Nanobody substitutions against a Flavobacteriaceae CAP domain

The site on this CAP domain-containing protein from Flavobacteriaceae poses a mixed chemical problem. Aromatic side chains on its strands lie beside small polar and acidic residues, so a binder has to cover greasy rings while leaving the nearby polar groups with partners.

Target sequence: MIKSQTYSHTEYMIKTNDVSHTNFPERKNFLNERAGAKKVSENLAFGYSSAESVVNGWINSDSHRGAIEGDYTHFEVSAEQEANGYWYFTNIFVKK

Starting nanobody (VHH): QVQLVESGGGLVQAGASLRLSCAASGSIDYSGLSVMGWYRQAPGKQRELVAAIPSSGDIPNYADSVKGRFTISRDRAKNMVYLQMNSLKPEDTAVYYCNFVRHSGRTRTDSWGQGTQVTVSS

A model of the two together, with the target as the first chain:
Amino acid sequence: MIKSQTYSHTEYMIKTNDVSHTNFPERKNFLNERAGAKKVSENLAFGYSSAESVVNGWINSDSHRGAIEGDYTHFEVSAEQEANGYWYFTNIFVKK
Amino acid sequence: QVQLVESGGGLVQAGASLRLSCAASGSIDYSGLSVMGWYRQAPGKQRELVAAIPSSGDIPNYADSVKGRFTISRDRAKNMVYLQMNSLKPEDTAVYYCNFVRHSGRTRTDSWGQGTQVTVSS
């Protein structure tokens, strides 16, 4: 369930150039209804030349530390490459 | 608008090193979501990204074809980006372009330099 939301938002950001939390209330509601989420948090990034470097950038970020210290139980990451070679990233944390 | 000017290209023999520089002018906003990158385009080929350094975390990253041989670095105070190219091969022959991308609102802004030629003879 979480993966479908991270995937679709990553595609949206690449397609529209809107790198933002646009439509996050809808993603949160979907996860509340379909995955039993009580609490949801979202992180975004871009500008990497490989999927590995996106994950490494996230692991070393304040967003990742906040998620580890937060009261979350599940997460998913989607990373997609745009036509010029840069990678875009959406991560969602959920407490069920 | 950011203006970018590359320098440091030239003709070298295989196995040699070159260092490319990219000077950025104007106001650069490194906050938020931005990246500096190096691309190259060989004759008859598509332009390819070879190295990038995003504004968040400043962790360099590379295409597989140059990993271990090329190093990207950035001096934010001087608005400079560098590409150290070691162990050059004839396959590295291309025009090298510096690139800056920034997302703001629903807008992506790309800035490109005019390029610097690197030619590696066997």

All structures and binding outcomes here are computed, not measured. Numbering runs sequentially along each chain and follows no antibody scheme. Every substitution is in the binder, and each mutant is built on and compared with the incumbent, the best design so far.

The first mutant, S to R at position 104 with R to K at 106, is a predicted improvement on the starting design and becomes the incumbent. CDR3 position 104 has no stable target contact either way. K106 still rests against target D18 but gives up the arginine's salt bridge to it and its hydrogen bond to target Y12. These contacts do not explain the gain, and neither substitution can be credited alone.

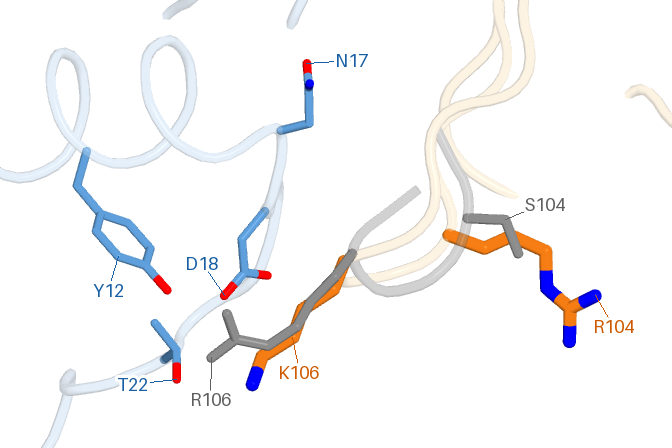
S to R at 104 and R to K at 106 with target Y12, N17, D18 and T22; old side chains are gray, new ones orange and target residues blue. Only one of the repeated predictions is pictured each time, with dashes for its possible hydrogen bonds; the text follows the consensus of the predictions, so the two can differ.

With N to P at position 99 and T to R at 107, predicted affinity falls sharply, and the incumbent stays. The model finds no reliable bound arrangement. In CDR3, N99 hydrogen-bonds to target Y86, which proline's side chain cannot do, while T107 only grazes target N17. The lost bond is a plausible but untested cause.

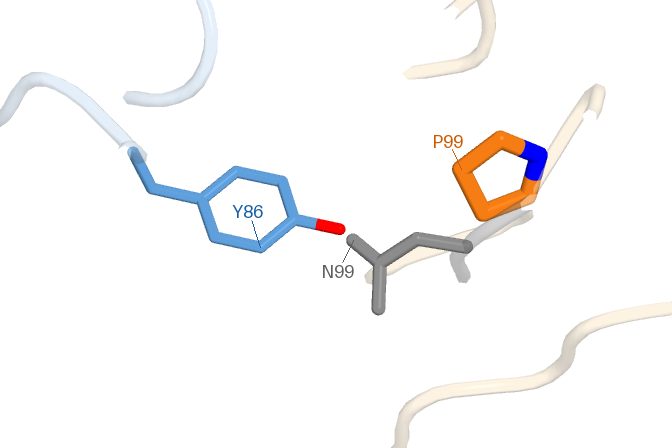
N to P at 99 with target Y86.

If the binder takes on N to S at position 61 and N to T at 99, its engagement is expected to be impaired, so neither is kept. T99 preserves the bond to target Y86. In CDR2, the shorter S61 retains a hydrogen bond to the backbone of target S49 but loses the asparagine's other bonds to that residue and its packing on target Y48 and S53. That may account for the decline, though the threonine could contribute.

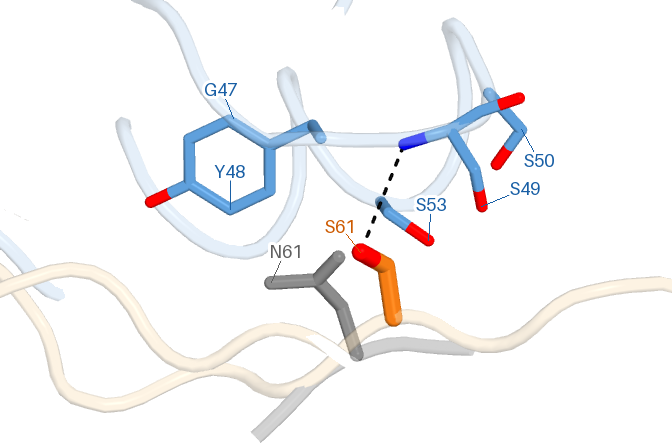
N to S at 61 with target G47, Y48, S49, S50 and S53.

For V to T at position 35 with M to Y at 36, the prediction in a word is better, and both carry forward. Threonine is close to valine in shape and keeps this CDR1 position against target F46, G47 and Y86, while adding a hydrogen bond to the G47 backbone. Position 36 only brushes target Y86 as either residue.

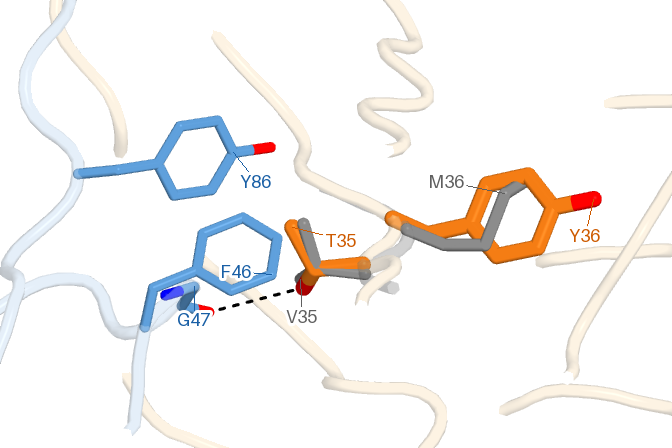
V to T at 35 and M to Y at 36 with target F46, G47 and Y86.

For the mutant with H to L at position 103 and D to E at 110, computed affinity declines steeply, and the incumbent stands. H103 in CDR3 packs among target N17, V19, F46 and Y88, hydrogen-bonding to Y88 and the N17 backbone. Leucine keeps the greasy contacts but loses N17 and both bonds, suggesting that this spot rewards polarity as well as bulk. E110 also loses the aspartate's faint contact with target N84.

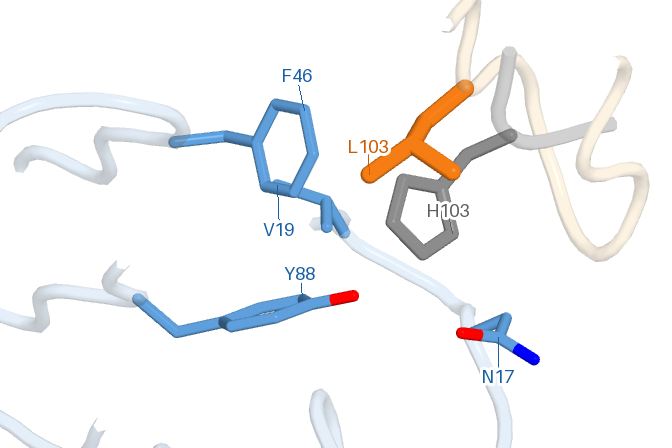
H to L at 103 with target N17, V19, F46 and Y88.

Y to M at position 36 with P to R at 54 is a large predicted regression and is dropped. No dependable complex emerges. P54 in CDR2 lies against target Y48, where a long, charged arginine may fit poorly. Methionine at 36 was compatible with binding in the earlier models, which points toward position 54 without isolating it.

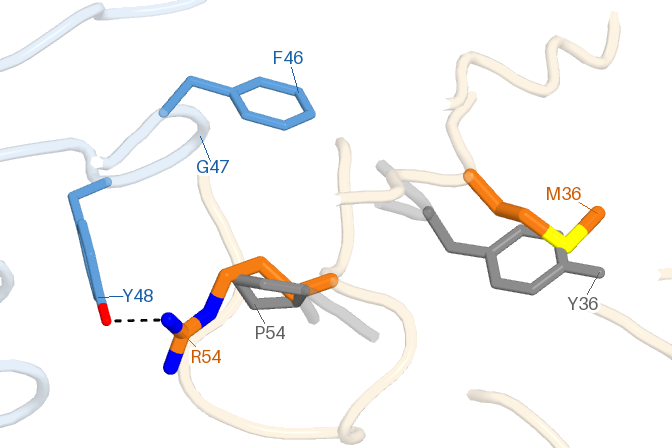
Y to M at 36 and P to R at 54 with target F46, G47 and Y48.

With T to V at position 35 alone, modelled affinity falls, so threonine stays. Valine covers the same target residues, F46, G47 and Y86, but cannot hydrogen-bond to the G47 backbone. Since the two side chains are nearly the same size, the hydroxyl is the likely source of threonine's advantage.

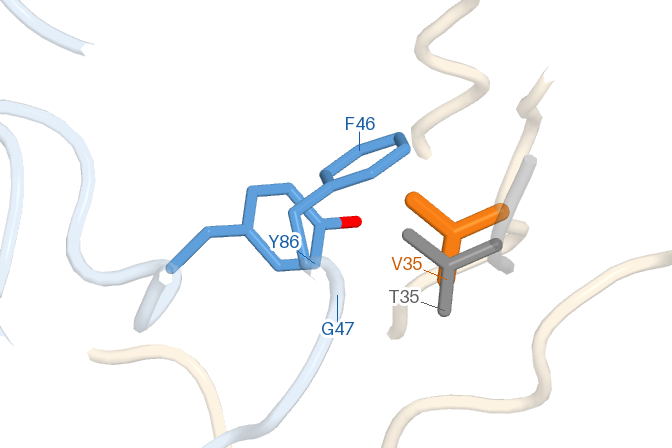
T to V at 35 with target F46, G47 and Y86.

Given K to G at position 106 and T to D at 107, engagement is expected to weaken, and the incumbent is retained. Glycine trades the lysine's packing on target D18 for glancing contacts along target residues 17 to 20, and D107 holds no stable contact. Removing a positive charge and adding a negative one near D18 is probably unfavorable. Binder T35 also loses its hydrogen bond.

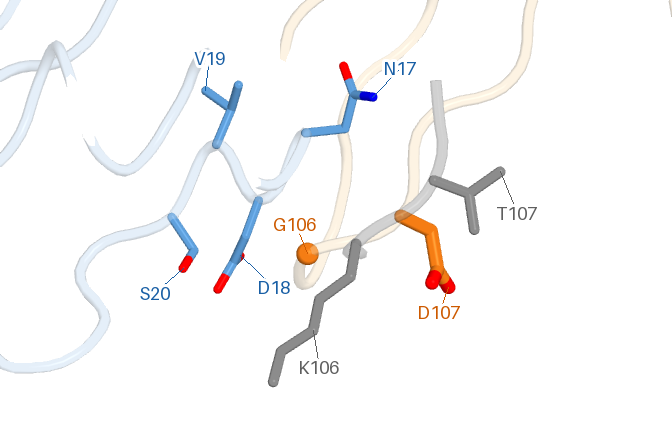
K to G at 106 and T to D at 107 with target N17, D18, V19 and S20.

The predicted verdict on Y to H at position 36 with N to S at 99 is much worse, and both are discarded. The model cannot place the binder with confidence. Serine may reach target Y86 less well than asparagine, but the similarly short threonine made that bond, so the change at 36 may matter too.

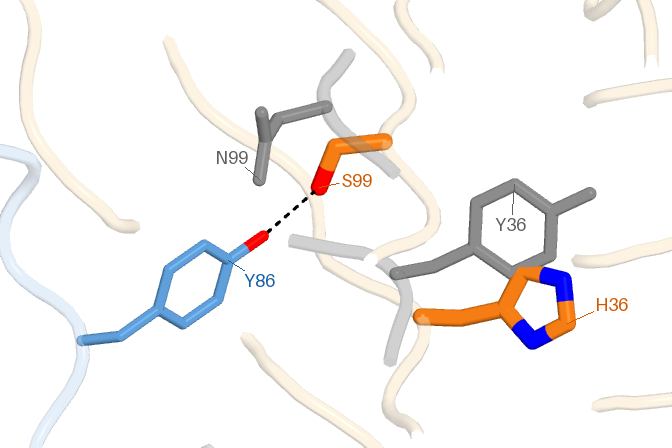
Y to H at 36 and N to S at 99 with target Y86.

For N to P at position 61, predicted affinity improves, and this mutant becomes the incumbent. Proline gives up the asparagine's hydrogen bonds to target S49 and its packing on target Y48 and S53, making no stable contact itself. Elsewhere, binder L33 gains target A45 and framework Q46 bonds to target N84, although some other hydrogen bonds disappear. Proline may stiffen CDR2 in a shape that seats the binder better, which the flexible serine tried earlier would not do.

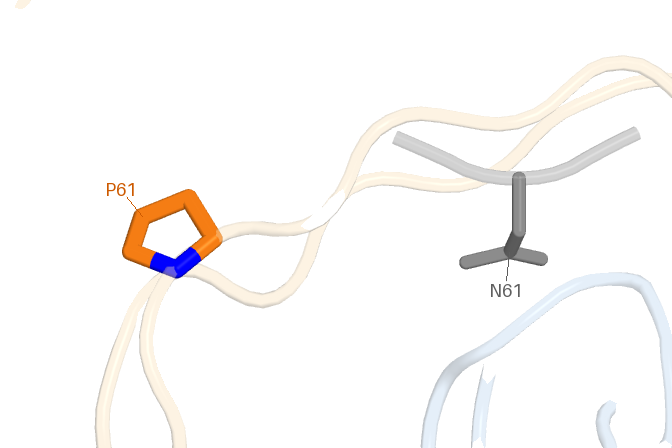
N to P at 61, with the old binder laid onto the new pose and no target residue near enough to draw.

L to F at position 33 with I to V at 59 brings no appreciable predicted change, and the incumbent stays. In CDR1, F33 keeps target V19 and F46 and exchanges target A45 for L44. In CDR2, the smaller V59 loses the isoleucine's packing on target A45, G57 and W58. Both substitutions may be tolerated, or their effects may cancel.

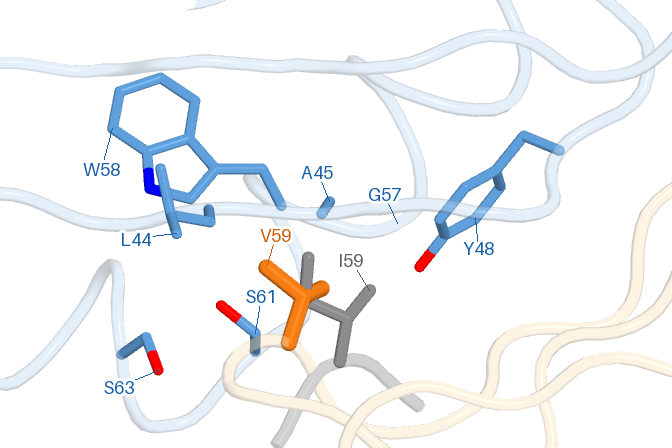
I to V at 59 with target L44, A45, Y48, G57, W58, S61 and S63.

With P to K at position 54, computed affinity drops heavily, so proline remains. Lysine still touches target Y48, but binder L33 and I59 both lose target A45, and binder A52 loses target S49. Together with the arginine mutant, this suggests that a long, flexible cation disturbs a fit that the compact proline supports.

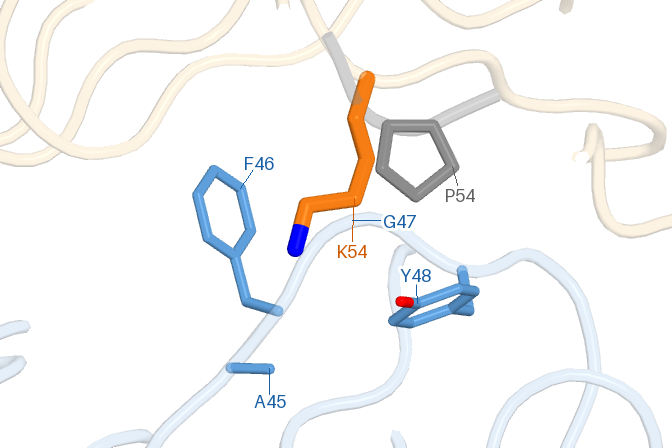
P to K at 54 with target A45, F46, G47 and Y48.

If the binder takes on G to I at position 37 and P to N at 60, engagement is predicted to be severely impaired, and neither is adopted. No credible docked structure results. In the incumbent, G37 in CDR1 and P60 in CDR2 hydrogen-bond through their backbones to target Y86 and Y48 respectively, and P60 also rests on target S61. Added bulk at 37 or lost rigidity at 60 could upset these contacts.

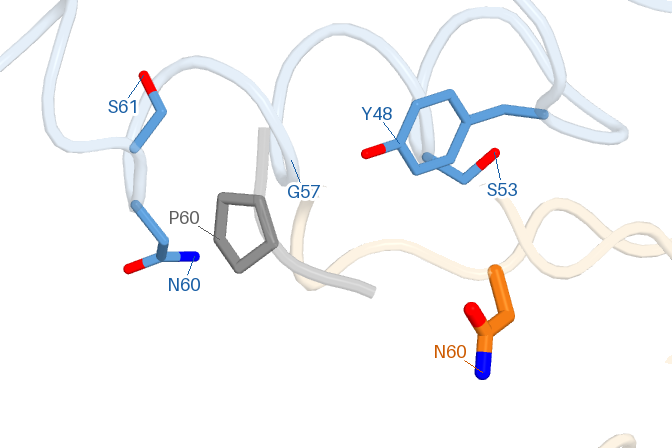
P to N at 60, laid onto the earlier design's pose, with target Y48, S53, G57, N60 and S61.

G to V at position 37 alone comes out far worse in the prediction and is set aside. Again the model settles on no trustworthy complex, so a branched side chain here suffices to cause the loss. Glycine probably leaves the room that target Y86 needs to reach the binder's backbone.

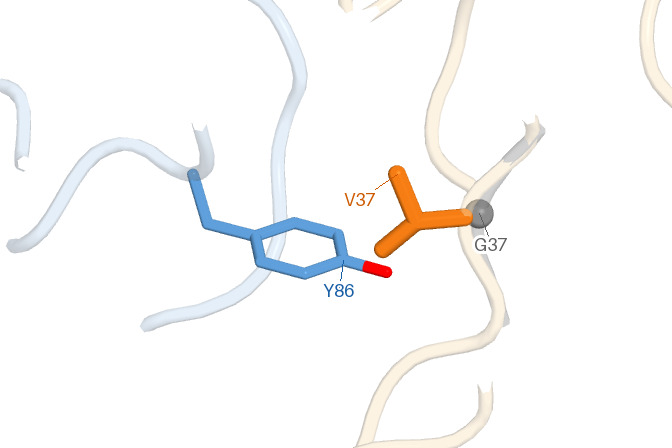
G to V at 37, laid onto the earlier design's pose, with target Y86.

For S to R at position 34 with N to Y at 99, expected affinity declines drastically, and the incumbent holds. The binder's placement becomes uncertain. S34 in CDR1 only skims target F46, while N99 bonds to target Y86. Both replacements are much larger, and either could crowd those rings.

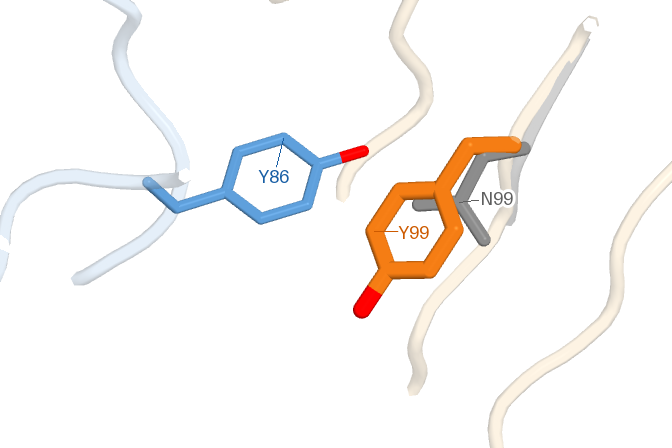
N to Y at 99, laid onto the earlier design's pose, with target Y86.

T to V at position 35 with Y to M at 36 is a large predicted regression and is not kept. V35 loses the bond to target G47 and the packing on target Y86, M36 makes no stable contact, and binder G37 loses its bond to Y86. Valine alone cost less, though on an earlier incumbent, so Y36 may support the neighboring backbone indirectly.

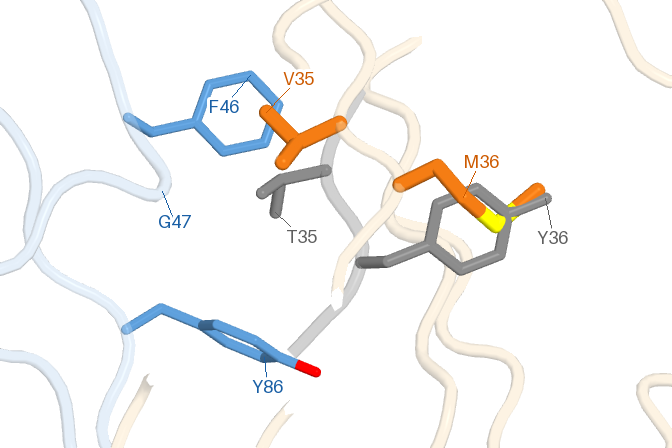
T to V at 35 and Y to M at 36 with target F46, G47 and Y86.

The best design overall carries T35, Y36, P61, R104 and K106. It is predicted to bind far better than the start, with moderate confidence in the modelled interface.

Final sequence: QVQLVESGGGLVQAGASLRLSCAASGSIDYSGLSTYGWYRQAPGKQRELVAAIPSSGDIPPYADSVKGRFTISRDRAKNMVYLQMNSLKPEDTAVYYCNFVRHRGKTRTDSWGQGTQVTVSS

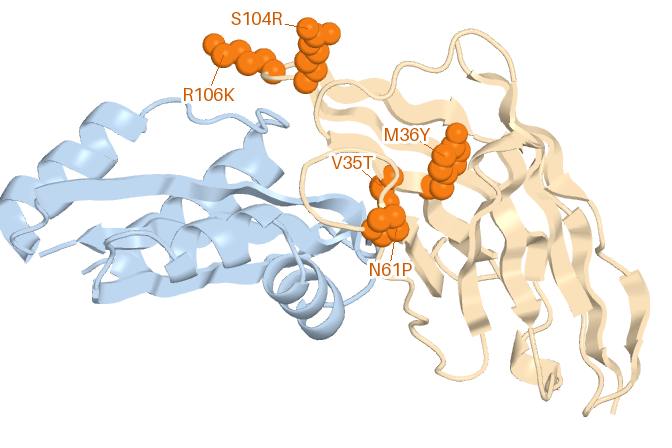
The final complex, with the target pale blue, the binder pale orange and side chains that differ from the start as orange spheres.

The predictions favor a binder that fits closely around target F46, Y48, Y86 and Y88 and supplies hydrogen bonds among those rings. The clearest preferences in the binder are a small hydroxyl-bearing threonine at 35, glycine at 37, and proline at 54 and 61. Paired substitutions give softer support for tyrosine at 36, asparagine at 99 facing target Y86, a polar ring at 103 facing target Y88, and a positive side chain at 106 near target D18. Binder position 33 appears to accept leucine or phenylalanine, and binder R108, never varied, forms a salt bridge with target E82. The models argue against branched side chains at 37 and long cations at 54 and, less firmly, against a purely greasy residue at 103 or added negative charge near target D18.